# Fitting a minibinder to the loops of a LamG-like jellyroll

The surface this binder covers is made mostly of loops, with a few strand residues alongside, and it mixes aromatic rings with glycines and charged side chains. It belongs to a LamG-like jellyroll fold domain-containing protein from Lentisphaerota, and the sequence here may be just one domain of it.

Target: MKLLYSALCAGIALSLHGTEPLLHYDFSGPVICKGGKIGAPEFVGNVEIDSESNCIRLQPDNYLAVPESSSISLLEGGTLYAVVQFEEDGRKDGMDNAHDMLFFKDKSFLLGRDRDNLYFNLGDGRSFQKGIYVSLPGCGWFAIAVTTAKSFHGDKTFYTSSIYINGERVKDITCQLQPEDNLEPVTFGRGWGGPWFMKGKVAEMRIYSIPLTPEECREISEGSLRKCGIKDKQK

Starting minibinder, 74 residues long: DEEEKVKELLKSLDEMMKDPSPKSFKNFSKDLYEVKKLSLETLKKIKEKFEKNKDKVPDSARSFFDFTINFLLD

Backbone model:
Amino acid sequence: MKLLYSALCAGIALSLHGTEPLLHYDFSGPVICKGGKIGAPEFVGNVEIDSESNCIRLQPDNYLAVPESSSISLLEGGTLYAVVQFEEDGRKDGMDNAHDMLFFKDKSFLLGRDRDNLYFNLGDGRSFQKGIYVSLPGCGWFAIAVTTAKSFHGDKTFYTSSIYINGERVKDITCQLQPEDNLEPVTFGRGWGGPWFMKGKVAEMRIYSIPLTPEECREISEGSLRKCGIKDKQK
Amino acid sequence: DEEEKVKELLKSLDEMMKDPSPKSFKNFSKDLYEVKKLSLETLKKIKEKFEKNKDKVPDSARSFFDFTINFLLD
């Protein structure tokens, strides 16, 4: 009881209530920047505003660059959050529609979808290690959160990453791979280039400097999906 | 023809190693997609060739090369 209580108090007290994201972009309304210290994204290429669906639309060679993002890292933990709709024909053999890259920081972390699978990888500066794969079939709206938490067992450091789909945790993995803290920028909708672009719609994205709790992931996901609920029923 | 597709892949690999860039990454990836459809025997030879060349991949292309090959050929 006391051990669980002490560890819980230390972690939760630092991560609770009023946790401000590093960035919060909301493409469903007239004001894109909703909070955090990082300003508006740079739209690269011909990023389309879809005012009827209250989102932006990405295609190959189009993406978002996050300003002042070279310091963003999962080394001390964090949360990546996005509300997206993948295209129905995104499951394909052709390169231009092969893979949807969402969040990307080279050598450090990436979140993407290949056909029916969402995947998340940490990178240690040399390569991206074996990732977490989650079945995510279909083309409806999804609220996706990935939390990464640093922990210690003796003198060894561990990283636990958890994937939440529509507010429910669907998988986690613990590894000793330390995500690289480097100067690469964060982008959304583009990896290295080549096949690593997104084709789909984005309603919202956030980055937090701490791993959100399961309850926090559920709360933000339910809020975002409620705002997008009519779009899901149109499928 | 399998032989032609493998030839194009090896050419685009060499170009990517000489000039790592979004363009060369795209060309190499396109050729990878074409060879995915080839026989298991040919794919094994391609993977062996890549293993022999992995140490020659420049730092700026290493994460792309590693991820793209493991992801697309598996």

All structures and changes in binding described here are computed predictions, not measurements.

The binder meets the target through helices 2 and 4. Each design mutates the current lead, meaning the best binder so far, and is compared with it.

## Along the target's tryptophan loop

What happens with Lys26Gln and Phe64Leu? In the starting binder, Lys26 on helix 2 rests against target Met95 and Gly194, while Phe64 on helix 4 meets target Trp192 and Trp196.

Result: Predicted affinity is much lower, and the starting binder stays. No reliable bound arrangement emerges, so contacts cannot explain the loss, though removing a ring beside two tryptophans may contribute.

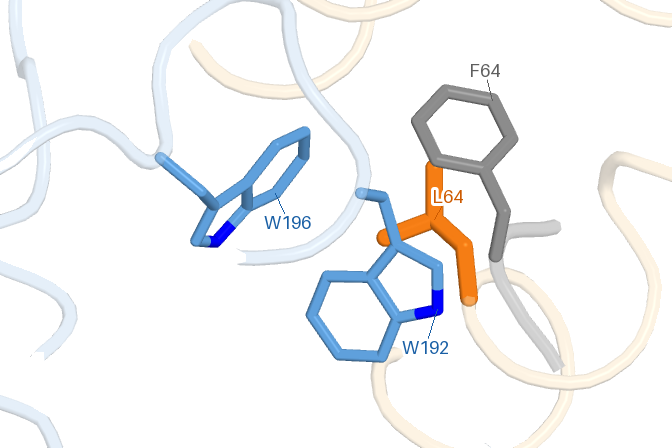
Phe64Leu beside target Trp192 and Trp196, with the old side chain in gray, the new one in orange and target residues in blue. Here and below, any dashes link polar atoms that lie close in one sampled model; a bond that most other predictions lack is treated as absent in the text.

How do Lys26Arg and Ser29Tyr fare? Binder Lys26 touches target Met95 and Gly194, and the small Ser29, one helical turn along, reaches only target Pro195.

Result: The modelled interface improves, and this design becomes the current lead. Arg26 stays against target Met95 and forms a salt bridge with target Asp96. Tyr29 spreads across target Met95, Ala98, His99, Pro195 and Trp196, hydrogen bonding to the histidine.

Elsewhere, binder Asp59 pairs with target Lys107, and binder Lys36 no longer sits near the like-charged target Arg115. Target Trp196 loses its hydrogen bond with binder Thr68 and its contact with binder Phe71. Filling space and pairing charges probably both help, but their shares cannot be separated.

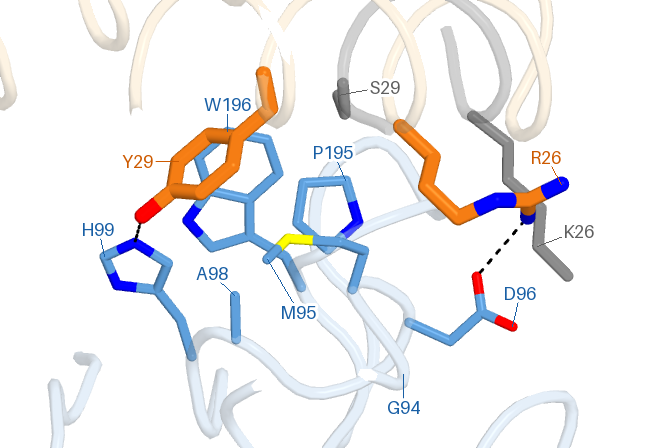
Ser29Tyr and Lys26Arg with target Met95, Asp96, Ala98, His99, Pro195 and Trp196.

## Around the target's His99

What follows from Phe25Tyr and Phe71Met? Binder Phe25 leans on target Trp192, and binder Phe71 sits among target His99, Asp114, Tyr119 and Tyr133.

Result: The pair is a predicted loss and is dropped. Met71 keeps the same neighbours and Tyr25 adds target Trp196, yet binder Tyr29 loses its hydrogen bond to target His99 and its contacts with target Met95 and Ala98. A flexible methionine may support this region less well than a flat ring, although either mutation could be responsible.

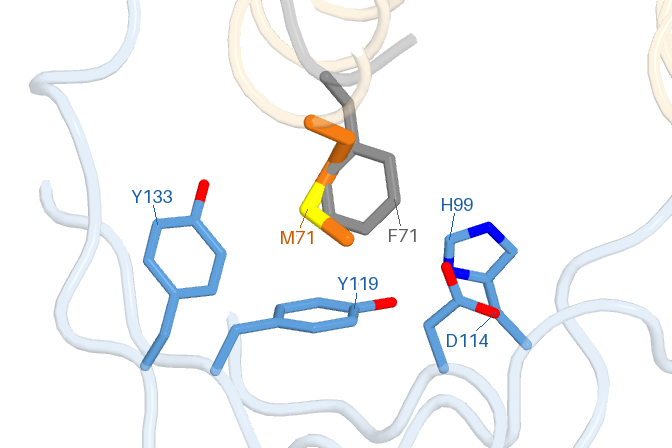
Phe71Met among target His99, Asp114, Tyr119 and Tyr133.

What about Tyr29His with Asp74Asn? Binder Tyr29 covers the patch around target His99, and Asp74, at the binder's end, forms a salt bridge with target Lys130.

Result: These mutations are predicted to weaken binding greatly, and neither is kept. His29 still hydrogen bonds to target His99 and touches target Pro195 and Trp196, but it no longer reaches target Met95 or Ala98. Neutral Asn74 has no lasting partner. The smaller ring, the missing charge pair or both could account for the drop.

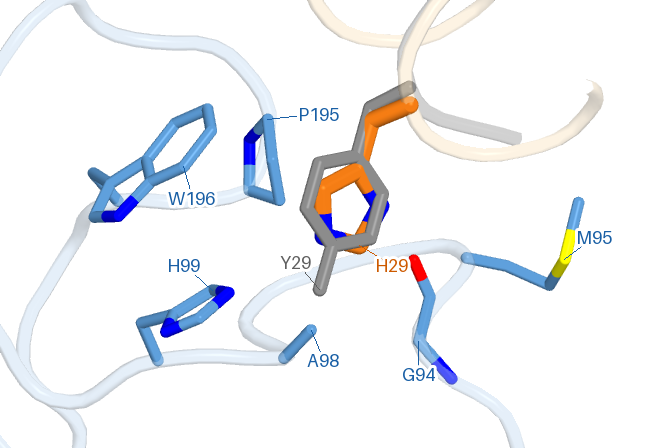
Tyr29His with target Met95, Ala98, His99, Pro195 and Trp196.

How does the interface respond to Tyr29Leu and Phe71Tyr? Both old rings touch target His99, with binder Tyr29 supplying a hydrogen bond and binder Phe71 also meeting target Asp114, Tyr119 and Tyr133.

Result: The modelled interface deteriorates sharply, leaving the current lead in place. The binder cannot be positioned with any certainty. Leucine lacks tyrosine's ring and hydroxyl, and a new hydroxyl at position 71 may be hard to accommodate, but both explanations are guesses.

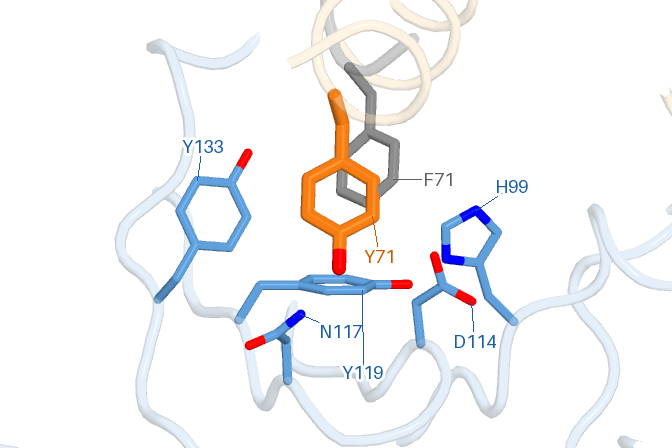
Phe71Tyr near target His99, Asp114, Asn117, Tyr119 and Tyr133.

## Along helix 2 and the end of helix 4

What do Pro22Asp and Phe71Met do together? Binder Pro22, early in helix 2, lies against target Gly193. Binder Phe71 occupies its site between target His99, Asp114, Tyr119 and Tyr133.

Result: There is a large predicted loss, and the design is set aside. Without a trustworthy model of the complex, neither new side chain has contacts to interpret.

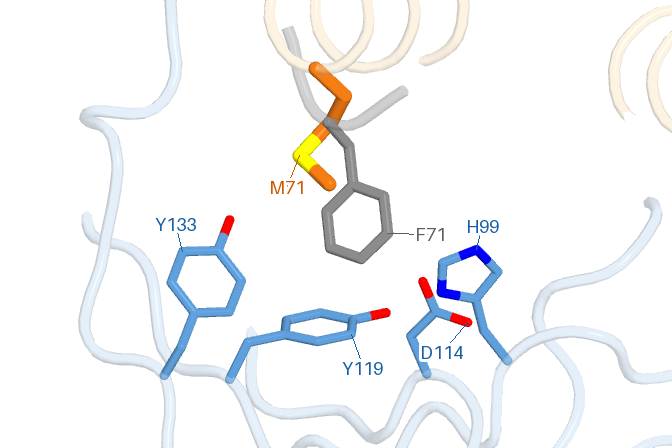
Phe71Met with target His99, Asp114, Tyr119 and Tyr133.

And if Pro22Asp comes with Phe25Tyr? In the current lead, Pro22 touches target Gly193 and Phe25 touches target Trp192.

Result: Predicted affinity is higher, and both mutations join Arg26 and Tyr29 in the current lead. Asp22 keeps the contact with target Gly193, forms a salt bridge with target Arg190 and hydrogen bonds to the backbone of target Gly194, despite the like charge of target Asp61 nearby. Tyr25 remains on target Trp192. Binder Arg26 trades target Met95 for its own hydrogen bond to the Gly194 backbone, while binder Asp59 loses its salt bridge.

The new polar bonds plausibly anchor helix 2 to the loop, though neither mutation is tested alone. Each appeared earlier in a losing design with Phe71Met, which casts suspicion on the methionine.

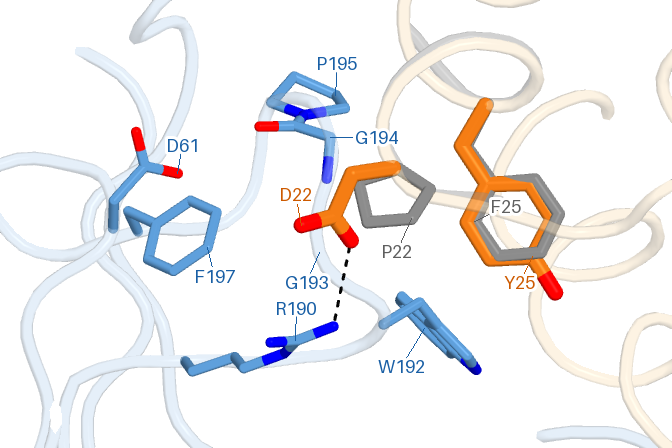
Pro22Asp and Phe25Tyr beside target Asp61, Arg190, Trp192, Gly193 and Gly194.

Where do Tyr33Glu and Phe71Met take the design? Binder Tyr33 rests on target Met95, and binder Phe71 still meets target His99, Asp114, Tyr119 and Tyr133.

Result: Binding is predicted to weaken considerably, so the current lead stands. Glu33 gains a salt bridge with target Arg115, but Met71 only grazes target His99 and Tyr133, and binder Arg26 loses its backbone hydrogen bond. The new charge pair apparently cannot make up for looser contact elsewhere.

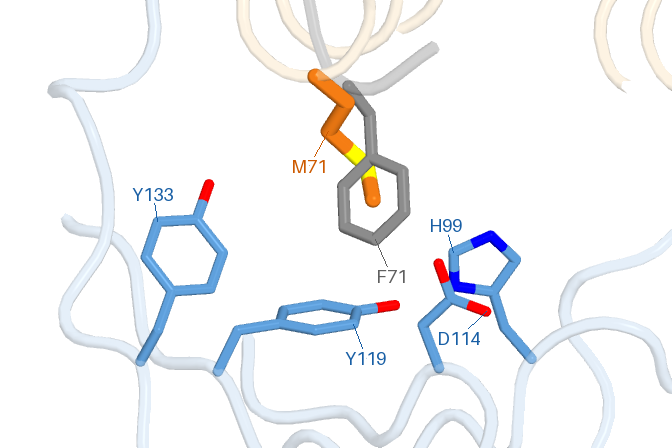
Phe71Met and the target residues His99, Asp114, Tyr119 and Tyr133.

## The binder's loops

What is the effect of Leu38Val and Pro58Glu? Both old residues lie in binder loops, and neither touches the target consistently.

Result: Predicted affinity is lower, and both mutations are discarded. The replacements make no lasting contact either, so the interface offers no explanation. An effect on the binder's own shape or flexibility is possible.

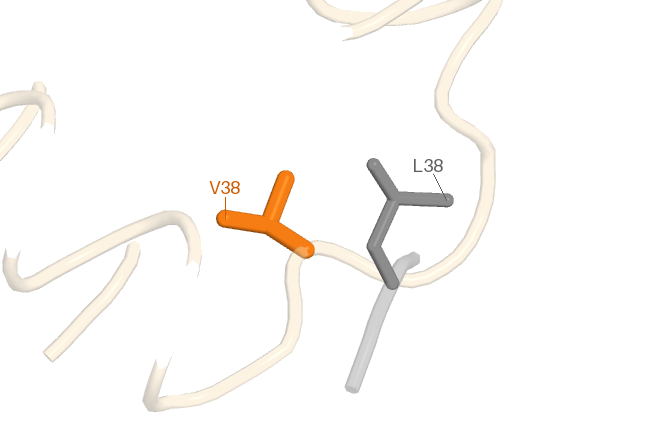
Leu38Val, with the old binder overlaid on the new pose and no target residue near enough to draw.

## Facing the target's Gly194 and neighbouring loops

How do Arg26Thr and Ser60His compare with the current lead? Binder Arg26 lies against target Asp96 and Gly194 and hydrogen bonds to the glycine's backbone. Ser60, on helix 4, has no regular partner on the target.

Result: The predicted loss is large, and the pair is not carried forward. The binder settles in a different position, with Thr26 touching only target Pro195 and His60 unengaged. Threonine is probably too short to span the two loops that arginine reaches.

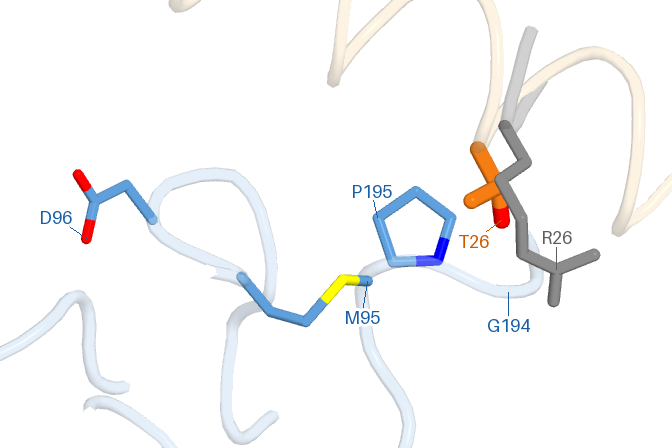
Arg26Thr with target Met95, Asp96, Gly194 and Pro195.

What comes of Arg26Phe and Tyr29Phe? Binder Arg26 hydrogen bonds to the backbone of target Gly194, and binder Tyr29 to target His99 within its broad contact patch.

Result: Predicted affinity falls far below that of the current lead, which is retained. No dependable complex is modelled. Phenylalanine can make neither side-chain hydrogen bond, which suggests that bulk alone is insufficient at one or both positions.

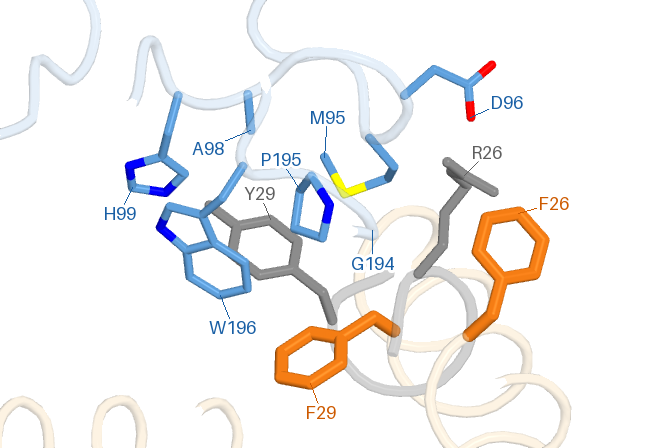
Tyr29Phe and Arg26Phe, overlaid on the earlier design's pose, with target Met95, Asp96, His99, Gly194 and Trp196.

What if Asp22Pro restores the original proline, alongside Asp66Glu? Binder Asp22 engages target Arg190, Gly193 and Gly194, whereas binder Asp66 makes no consistent contact in the current lead.

Result: The modelled interface deteriorates greatly, and both aspartates stay. Pro22 merely brushes those target residues, and Glu66 only skims target Arg126 and Ser127. This fits the idea that the polar bonds of Asp22 matter, although Glu66 may share the blame.

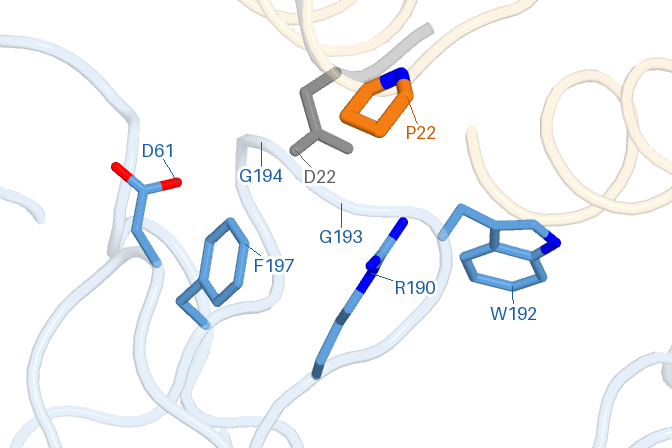
Asp22Pro beside target Asp61, Arg190, Trp192, Gly193 and Gly194.

## Binder position 33 and the face of helix 4

How do Tyr33His and Asp59Phe play out? Binder Tyr33 touches target Met95, while Asp59 on helix 4 now lacks a stable partner.

Result: The mutations are predicted to weaken binding and are left behind. His33 keeps the contact with target Met95, and Phe59 gains target Asp106, Lys107 and Glu184. Those new neighbours are all charged, so covering them with a nonpolar ring may cost more than it returns. The smaller ring at position 33 could also contribute.

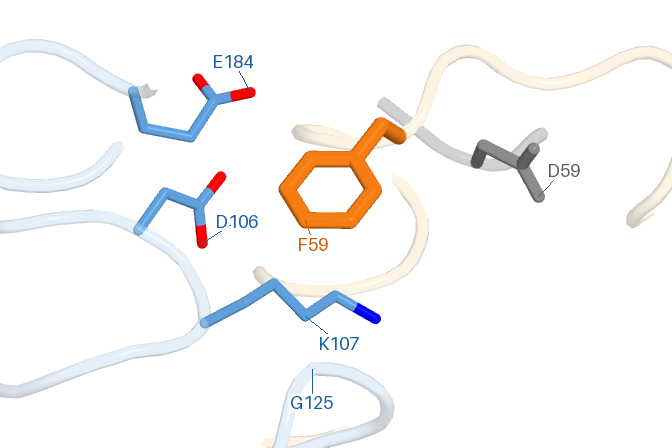
Asp59Phe near target Asp106, Lys107, Gly125 and Glu184.

What happens with two methionines, Tyr33Met and Phe71Met? Binder Tyr33 sits on target Met95, and binder Phe71 against target His99, Asp114, Tyr119 and Tyr133.

Result: A large predicted loss leaves the current lead unchanged. Met33 hardly reaches target Gly94. Met71 contacts target His99 and Trp196 but gives up the strand residues, and binder Asp22 loses contact with target Gly193. Flexible chains seem to be poor substitutes for one or both rings.

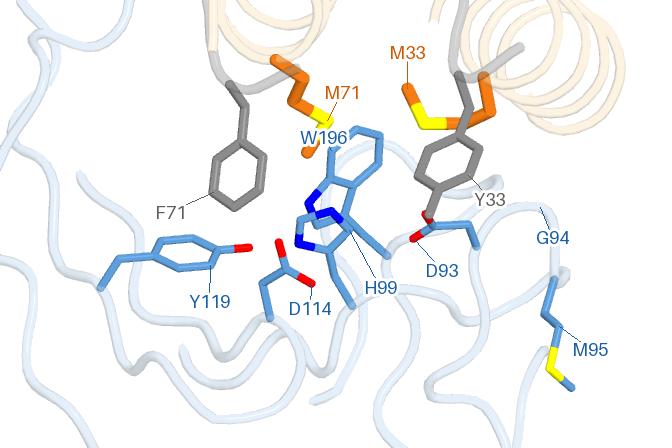
Phe71Met and Tyr33Met with target Gly94, Met95, His99, Asp114, Tyr119 and Trp196.

What do Phe64Leu and Phe71Trp bring? Binder Phe64 lies against target Trp192 and Trp196, and binder Phe71 spans target His99, Asp114, Tyr119 and Tyr133.

Result: Predicted affinity is far lower, and neither mutation is adopted. Leu64 retains both tryptophans, but Trp71 exchanges the old ring's contacts for a hydrogen bond to target Asp114. Although binder Tyr33 and Phe67 find new partners, binder Tyr25 leaves target Trp192 and binder Tyr29 leaves target His99. The larger ring may unsettle the interface, but Phe64Leu also featured in an earlier large predicted loss.

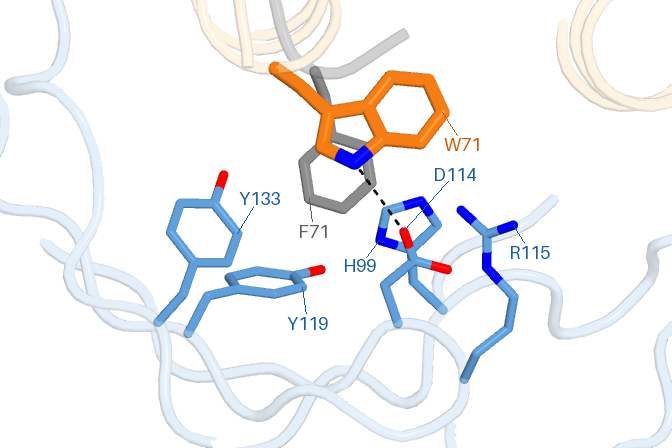
Phe71Trp among target His99, Asp114, Arg115, Tyr119 and Tyr133.

## The whole interface

The best design overall carries Pro22Asp, Phe25Tyr, Lys26Arg and Ser29Tyr, all on helix 2. Its predicted affinity is much higher than the starting binder's, and its interface is modelled with confidence.

Final sequence: DEEEKVKELLKSLDEMMKDPSDKSYRNFYKDLYEVKKLSLETLKKIKEKFEKNKDKVPDSARSFFDFTINFLLD

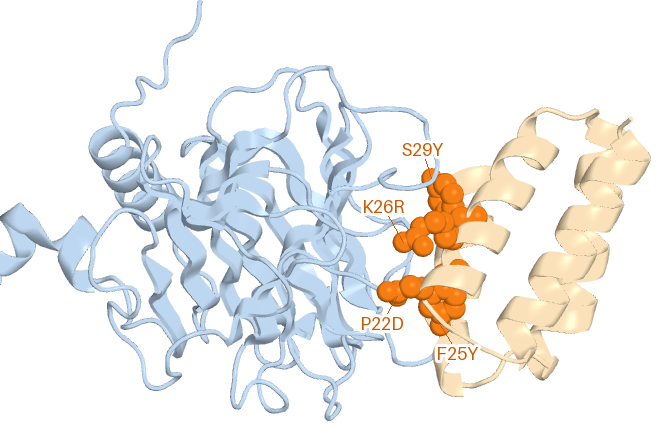
The final complex, with the target in pale blue, the binder in pale orange and side chains that differ from the start as orange spheres.

On helix 2, the predictions favor side chains that combine close fit with polar bonds. These are an aspartate at 22 for target Arg190 and Gly194, a long arginine at 26 for target Asp96 and Gly194, and a tyrosine at 29 that covers the patch around target His99 and hydrogen bonds to it. Aromatic rings at 25 and 33 rest on target Trp192 and Met95, respectively.

On helix 4, they favor keeping Phe64 against the target's tryptophans and Phe71 against target His99 and the adjacent strands. Every design with methionine, tyrosine or tryptophan at 71 is a predicted loss. Binder Ser63 hydrogen bonds to target Asp106 and Trp192, and binder Phe67 nestles against target Leu110, Phe128 and both tryptophans, though neither position is varied.

Because the mutations come in pairs, preferences at single positions remain inferences. With that caution, the predictions argue against shortening the side chains or removing the polar groups at 22, 26 and 29, placing a nonpolar ring at 59 among the target's charges, and trading the fit of Phe71 for an isolated polar bond.